The surface that the binder covers is a helix and the β-strand beside it, on a YCII-related domain-containing protein from an uncultured Thermomicrobiales bacterium. The binder is a nanobody, numbered sequentially along its chain.

Target sequence: MVLLMEARPSSRIGQDKEGVIGMALFAVVLEFSNDTERRGEVRPAHRQYLATLLEEGKLQQSGPFTDDTGALLIYDAADIAEVQEILSNDPYTPAGIIVGATIKEWNVVISRLEDKDKRP

Starting nanobody: EVQLVESGGGLVQPGGSLRLSCTASGMFSDTHNLGWYRQAPGNQRELAATILSTGLPIYADSVKGRFTISRDKNTVYLQMNSLKPEDTAVYYCHLLNQYSPYDSDEYWGQGTQVTVSS

Folding the sequences together gives this model.
């Protein structure tokens, strides 16, 4: 069963469960600097920020790539201007940990993502 | 009161390069993002690249690896390499003036034409 058809079809207009109209999903690929020690020092603050975004409904998924070069984040935002602000406020940004970002607006048509920690 | 003056567009063959520049002037905050959106005929205006006030560059997936954005204070540059016919568009300089999450102003240049054709 495709889950997206009942709660959130591809249109956000008229189906705003978060009180926001015109929201979209953005796939963002972050590039990390080579300073892994500095990244580790800032990571707790970064993860706290991501937890806040998750609680506010502004972050759907986040995880580092397995080659440790960066991360994929799925933001739920009104537009690219909001994505820019979310990135500006990430502790990794002023710390110089994020050295580049690539954005693509994205529609979820089919979804079956599960909590990875609960996989058998 | 905010003025954005673009330059550097033109006609180029596929595989060629162009360098766009945009200078912002007027009254705007030190916490502003400068960048480039583009619009091909019949299409929506889309992000090409922008650079945050912190210096973080952000790229659309379609241009990553071919375009390089940089800034010197209130001047932003877009180096466009390995140009393709799909890059043909009017390129608009864009300033996003961030005061708070709730109060942002956007400003647009008049655009410069980039045409990639044999």
């Amino acid at each position: 069963m495709v889950l997206l058809m009942e709660a959130r079809p591809s249109s956000r207009i008229g189906q705003d469960k978060e009180g926001v109209i015109g929201m979209a999903l953005f796939a963002v690929v972050l590039e990390f600097s080579n300073d892994t020690e500095r990244r580790g020092e800032v990571r707790p603050a970064h993860r706290q920020y991501l937890a806040t975004l998750l609680e506010e409904g502004k972050l759907q998924q986040s995880g580092p790539f397995t080659d440790d070069t960066g991360a994929l984040l799925i933001y739920d935002a009104a537009d690219i201007a909001e994505v820019q602000e979310i990135l500006s406020n990430d502790p990794y940004t002023p710390a110089g940990i994020i050295v580049g970002a690539t954005i693509k607006e994205w529609n979820v048509v089919i979804s079956r993502l599960e909590d990875k920690d609960k996989r058998p | 009161e905010v003025q954005l003056v673009e330059s550097g567009g033109g006609l180029v063959q596929p595989g060629g390069s162009l360098r766009l520049s945009c200078t912002a002037s007027g009254m705007f905050s030190d916490t502003h993002n400068l960048g480039w959106y583009r619009q091909a005929p019949g299409n929506q205006r889309e992000l090409a690249a922008t650079i945050l006030s912190t210096g973080l560059p952000i790229y659309a997936d379609s241009v990553k690896g071919r375009f390089t954005i940089s800034r010197d204070k209130n001047t932003v540059y877009l180096q466009m390499n390995s140009l393709k016919p799909e890059d043909t568009a009017v390129y608009y300089c864009h300033l996003l003036n961030q005061y708070s999450p709730y109060d942002s102003d956007e400003y647009w240049g008049q655009g410069t034409q980039v045409t990639v054709s044999s």

The nanobody's CDR2 runs along the target strand around A101 and I103, while CDR1 and CDR3 meet the helix around Q84 and E85. Every structure and effect on binding here is a computer prediction, not a measurement. Substitutions are always in the nanobody, and each mutant is compared with the parent sequence, the best design up to that point.

## Mutant 1

What does T31→K/P101→R/D105→E do?

Result: The predicted effect is positive, and this becomes the parent sequence. In CDR3, P101 only rested against target E85. Arginine keeps that contact and adds a hydrogen bond to E85 involving the backbone and a salt bridge to target E56, despite the like charge of target K58 nearby. Positions 31 and 105 make no lasting contact before or after. Arginine is a plausible contributor, but its effect is not isolated.

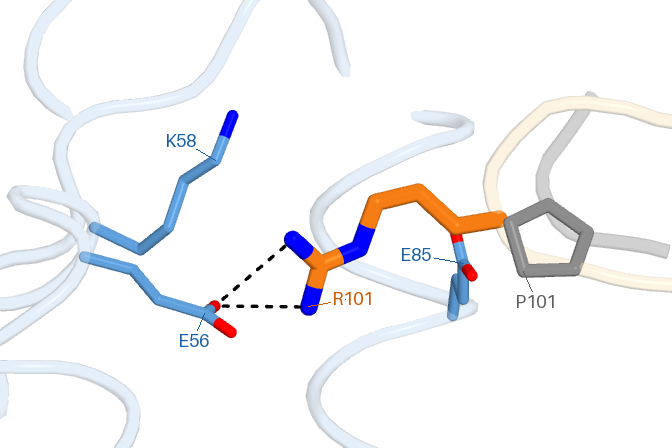
P101→R near target E56, K58 and E85, with the old side chain gray, the new one orange and target residues blue. In every panel, a dashed line is a polar contact in that particular model; a bond that most other predictions lack is treated as absent in the text.

## Mutant 2

How does L56→N, in CDR2, fare?

Result: It is predicted to be strongly deleterious. L56 lies against target T93, I98, V99 and G100, and with asparagine the nanobody has no reliable docked position. The side chains are similar in size, so losing nonpolar contact with this patch is the likely cause.

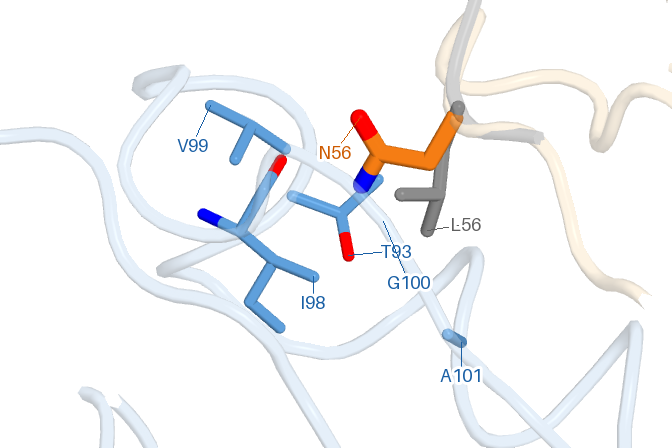
L56→N, overlaid on the parent's pose, with target T93 and I98 to A101.

## Mutant 3

What follows from L56→R/Y59→S/Y102→T?

Result: The predicted effect is strongly negative, and no dependable complex emerges. Arginine brings a charge to leucine's largely nonpolar patch. Y59 bonds to target A101 and I103 through its backbone, which serine could in principle also do, and Y102 only grazes target I13 and G14. That makes position 56 the main suspect.

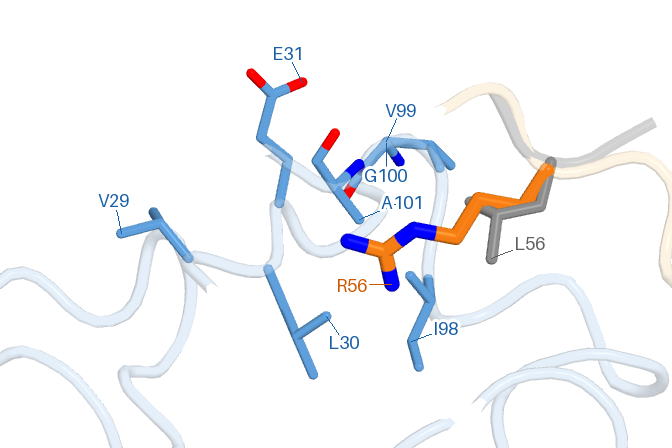
L56→R, overlaid on the parent's pose, with target V29 to E31 and I98 to A101.

## Mutant 4

How does CDR2 respond to T50→G/L56→R/I58→D?

Result: A large negative effect is predicted, with the binding mode left uncertain. Glycine removes the side chain that touched target Q84. Charges replace both L56 and I58, which sits against target L87, A101 and I103. Burying charges on such surfaces is generally costly.

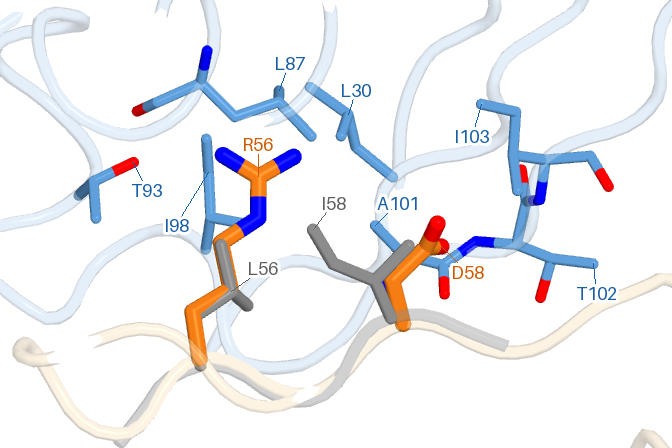
L56→R and I58→D, overlaid on the parent's pose, near target L87, T93, I98, A101 and I103.

## Mutant 5

What about Y102→G, in CDR3?

Result: The substitution is predicted to be beneficial and is carried forward. Tyrosine grazed target I13 and G14, whereas glycine lightly touches target E85. Nanobody R101 loses its hydrogen bond to E85 but also leaves the vicinity of target K58. A more flexible loop may relieve that repulsion.

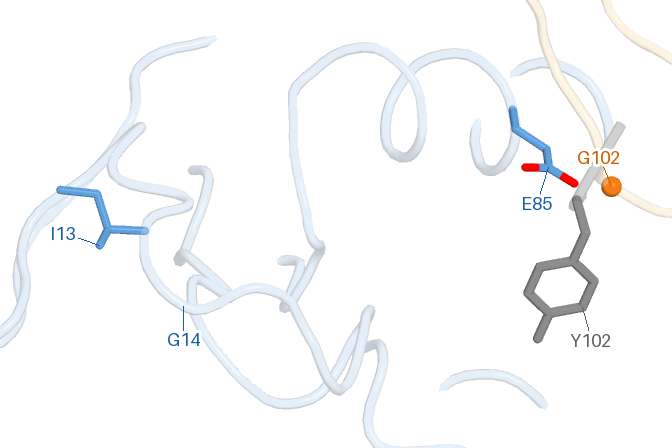
Y102→G with target I13, G14 and E85.

## Mutant 6

Where does H32→Y/N97→D/Q98→L lead?

Result: The predicted effect is negative. Positions 32 and 97 have no stable contact either way, and L98 lies against target E85 as glutamine did. The nanobody shifts, gaining hydrogen bonds to target Q84 and S88. However, I58 leaves target L87, L52 leaves Q84, and D61 loses its backbone bond to target I103. These losses may outweigh the gains.

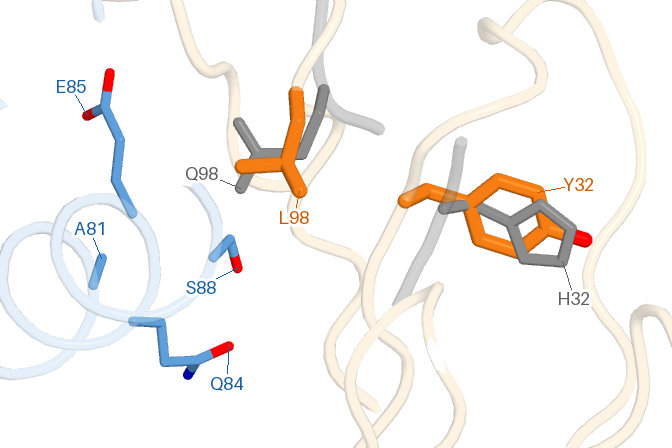
Q98→L and H32→Y with target A81, Q84, E85 and S88.

## Mutant 7

What is the effect of N33→H/I58→V/G102→R?

Result: This combination is predicted to be highly deleterious. H33 touches target Q84 without asparagine's hydrogen bond. The shorter V58 keeps target A101 and I103 but no longer reaches L87, and R102 finds no steady partner. The nanobody also moves, taking L96 away from Q84. No single substitution can be blamed.

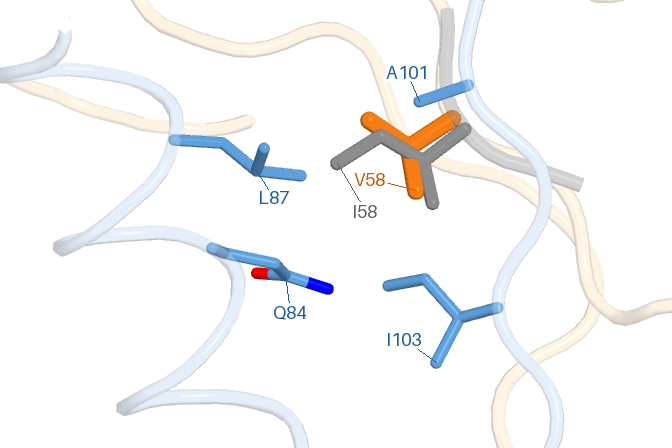
I58→V with target Q84, L87, A101 and I103.

## Mutant 8

How does L56→D/Y59→P/L96→T turn out?

Result: The prediction is strongly negative, and the nanobody cannot be placed with confidence. Aspartate puts a charge on L56's patch. Proline lacks the backbone NH that position 59 offers the target strand, and threonine shortens the side chain that meets target A81 and Q84. Any of these could contribute.

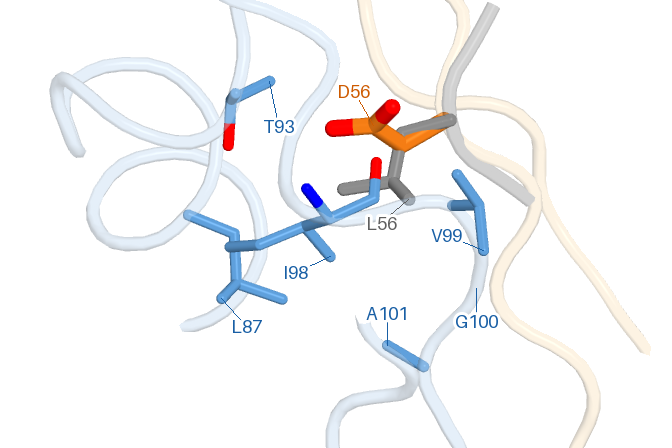
L56→D, overlaid on the parent's pose, with target L87, T93 and I98 to A101.

## Mutant 9

What happens with K31→I/N33→G/Q98→G?

Result: The mutant is predicted to be severely deleterious. Position 31 stays out of steady contact. The glycines give up N33's hydrogen bond to target Q84 and Q98's packing against target E85, and L52 also leaves Q84. Nanobody H32 gains contacts with target Q84, E85 and S88, apparently too little to compensate.

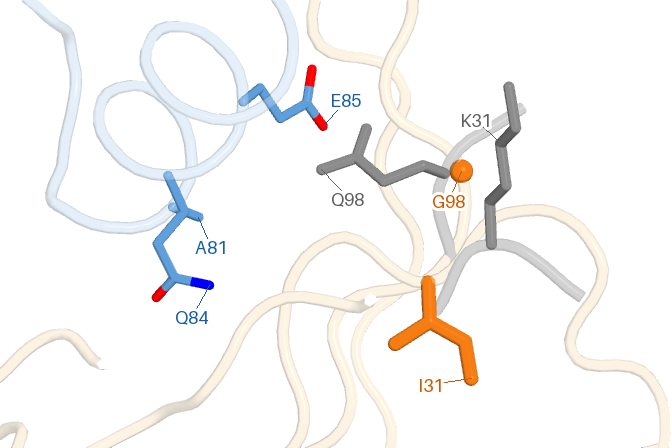
Q98→G and K31→I with target A81, Q84 and E85.

## Mutant 10

What does L96→F do in CDR3?

Result: Its predicted effect is negative. Leucine touches target A81 and Q84, but phenylalanine keeps only A81. Nanobody N33 and L52 lose their contacts with Q84 too, suggesting that the ring disturbs the fit around it.

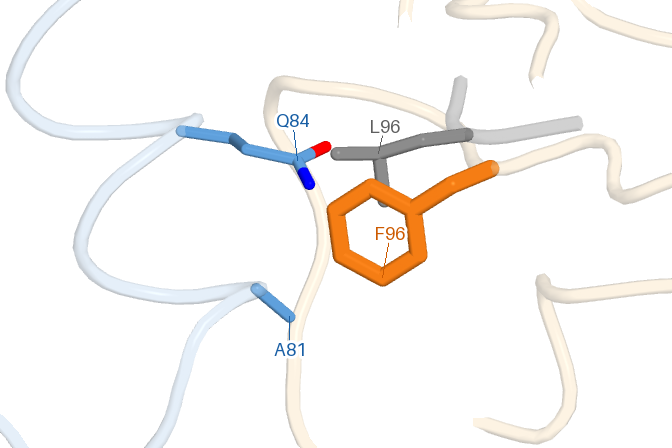
L96→F with target A81 and Q84.

## Mutant 11

How does T50→S/L56→F/G102→K compare?

Result: It is predicted to be strongly deleterious, with no trustworthy pose. Serine trims the side chain beside target Q84, and lysine replaces a glycine that only brushed target E85. Phenylalanine keeps position 56 nonpolar, so shape may matter there too, though the other substitutions cloud that inference.

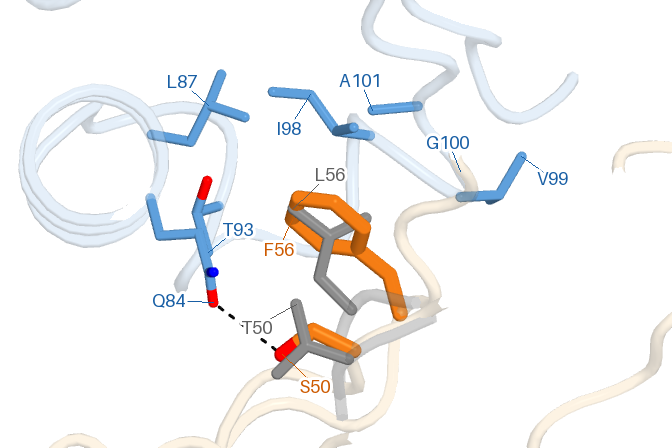
L56→F and T50→S with target Q84, L87, T93 and I98 to A101.

## Mutant 12

What comes of T50→K/L56→S/L96→F?

Result: The predicted effect is large and negative, and the docking is unresolved. Small, polar serine probably cannot cover L56's patch, while lysine may crowd target Q84, which T50 touched. L96→F was already unfavorable alone.

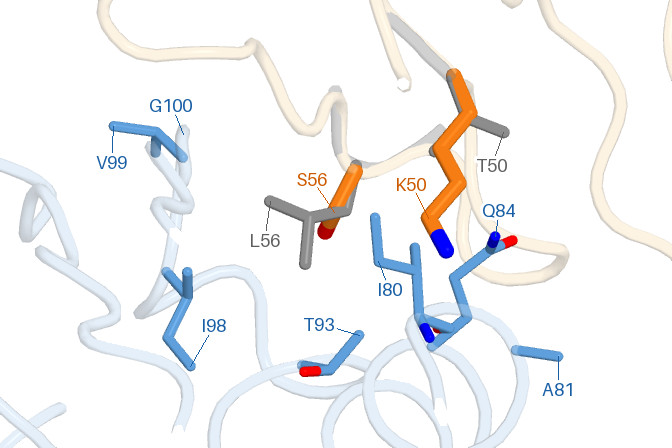
L56→S and T50→K, overlaid on the parent's pose, near target I80, A81, Q84, T93 and I98 to G100.

## Mutant 13

And T50→D/L52→F/L56→I, all in CDR2?

Result: A strongly deleterious effect is predicted, with no settled complex. Aspartate puts a charge beside target Q84, and phenylalanine adds bulk where L52 meets target Q84, L87 and S88. Isoleucine branches closer to the backbone than leucine and may fit position 56 poorly, but it is not tested alone.

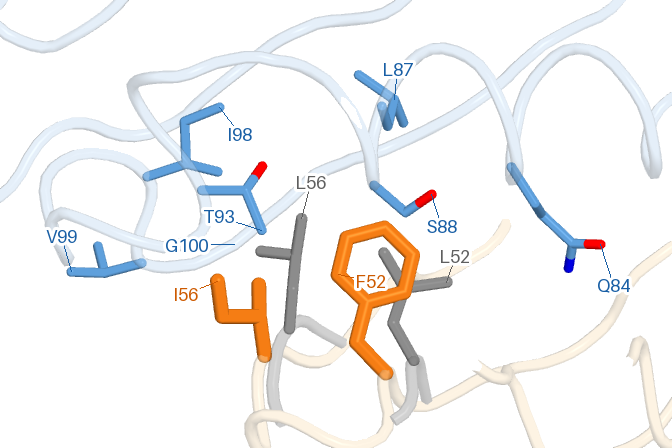
L56→I and L52→F with target Q84, L87, S88, T93 and I98 to G100.

## Mutant 14

What does L96→M change?

Result: The predicted effect is negative. Methionine retains target A81 and Q84, but the nanobody shifts. Y37 and Q98 gain hydrogen bonds to target Q84 and S88, respectively, while L52 leaves Q84 and Q98 leaves target E85. Together with L96→F, this suggests that leucine's compact shape suits the site.

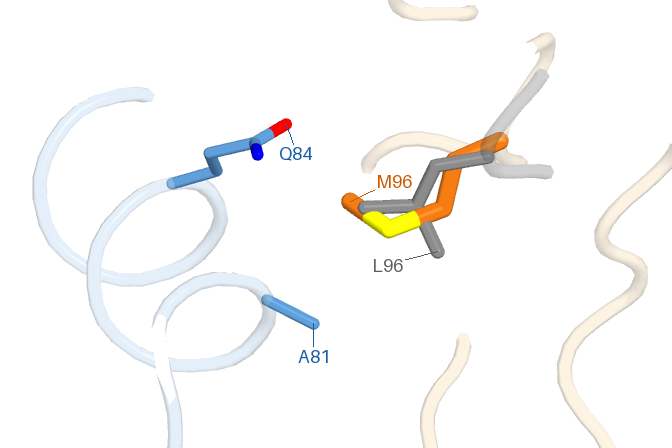
L96→M with target A81 and Q84.

## Mutant 15

How does L52→F/I58→V/G102→S fare?

Result: It is predicted to be highly deleterious. F52 keeps leucine's contacts and adds target T93, but V58 again falls short of target L87, and S102 loses the light touch on target E85. The nanobody repositions: K31 gains target S88 and N89, and Y37 bonds to target Q84 as T50 leaves it. The shared I58→V recalls mutant 7, though both mutants also replace G102.

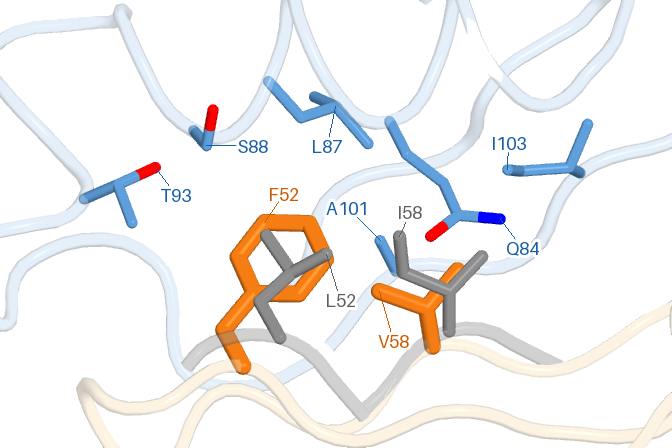
L52→F and I58→V with target Q84, L87, S88, T93, A101 and I103.

## Mutant 16

What follows from L56→I/P57→L/L96→W?

Result: The predicted effect is strongly negative, and no credible pose is found. Besides altering L56, the mutant removes P57, which rests on target G100 and may stiffen the backbone that bonds to target A101. Tryptophan may also be too bulky beside target A81 and Q84.

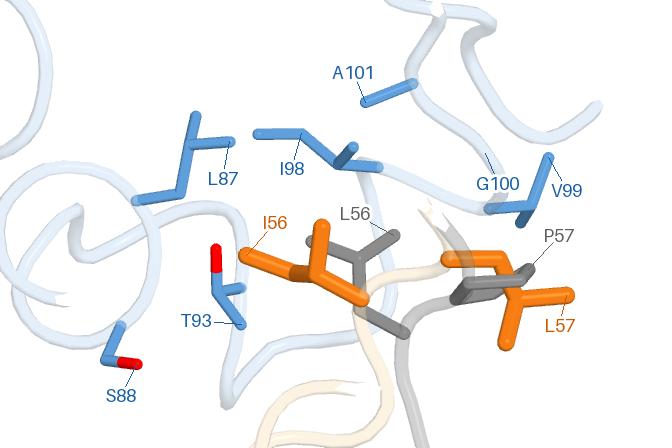
L56→I and P57→L, overlaid on the parent's pose, with target L87, S88, T93 and I98 to A101.

## Mutant 17

What is the effect of N33→A/N97→D/Q98→L?

Result: This set is predicted to be beneficial and becomes the parent sequence. Alanine only grazes target Q84, giving up N33's hydrogen bond. L98 keeps target E85, and position 97 still has no stable partner. The nanobody shifts so that T50 and L52 leave Q84, Y37 hydrogen-bonds to it, and K31 bonds to target N89.

Mutant 6 also carried N97→D/Q98→L, so the difference lies in having A33, keeping H32, or both. A small residue at 33 may allow the new fit.

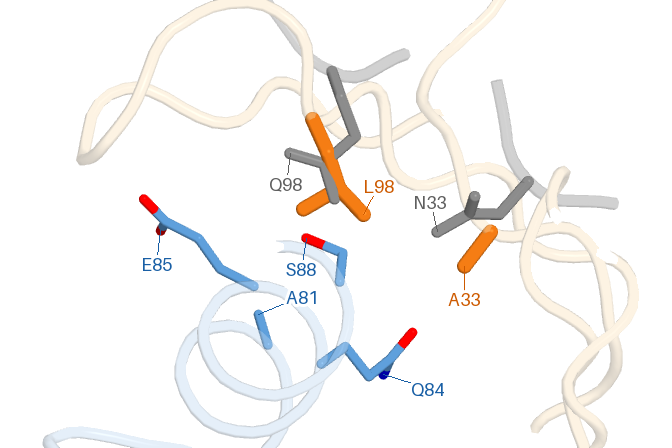
Q98→L and N33→A with target A81, Q84, E85 and S88.

## Mutant 18

What does K31→T, in CDR1, do?

Result: The predicted effect is negative. Restoring the starting threonine removes lysine's hydrogen bond to target N89, probably because the shorter side chain cannot reach. A position that began without contacts now appears to matter.

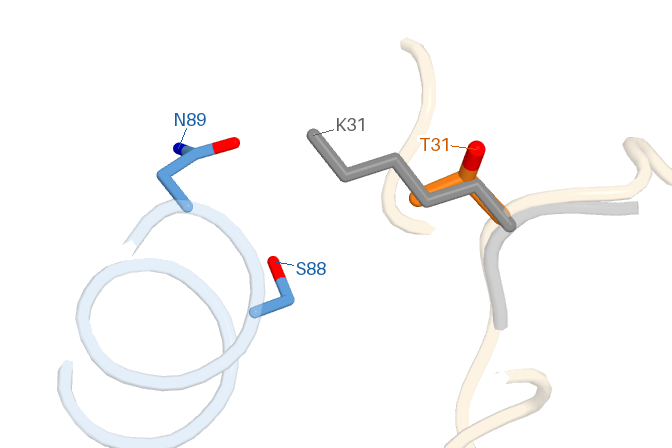
K31→T with target S88 and N89.

## What the target wants

The best design is mutant 17, which carries T31→K/N33→A/N97→D/Q98→L/P101→R/Y102→G/D105→E. It is predicted to be far better than the start, with a confidently modelled interface.

Final nanobody: EVQLVESGGGLVQPGGSLRLSCTASGMFSDKHALGWYRQAPGNQRELAATILSTGLPIYADSVKGRFTISRDKNTVYLQMNSLKPEDTAVYYCHLLDLYSRGDSEEYWGQGTQVTVSS

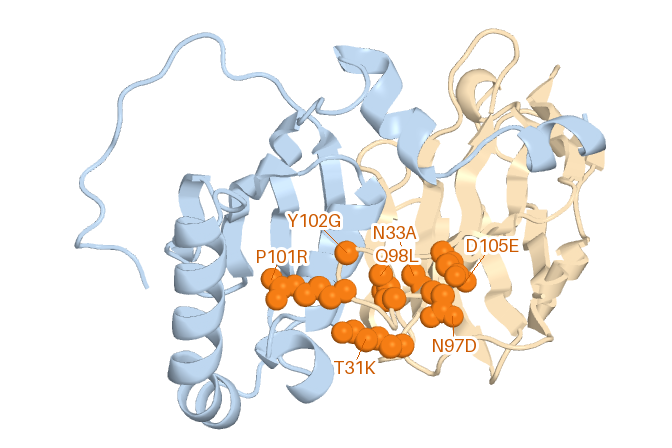
The final complex, with the target pale blue, the nanobody pale orange and substituted side chains as orange spheres.

The predictions favor keeping the backbone of nanobody P57, Y59 and D61 paired with target A101 and I103. Beside that strand, they favor leucine at 56 against target T93 and I98 to G100, and isoleucine at 58 to reach target L87. Nanobody D61 and K64 supply opposite charges for target K104 and E31.

Along the helix, the favored design sets nanobody leucines 47, 52, 96 and 98 against target I80, S88, A81/Q84 and E85, respectively. Y37 hydrogen-bonds to target Q84 with a small A33 nearby, and the long K31 reaches target N89. Glycine suits position 102, where it makes a backbone hydrogen bond with target E85. R101's early salt bridge is not among the final contacts.

Above all, the predictions argue against replacing L56: every mutant that does so loses a reliable pose, although only asparagine is tested alone. They also disfavor phenylalanine or methionine at 96, threonine at 31 and, less certainly, a shorter or charged side chain at 58.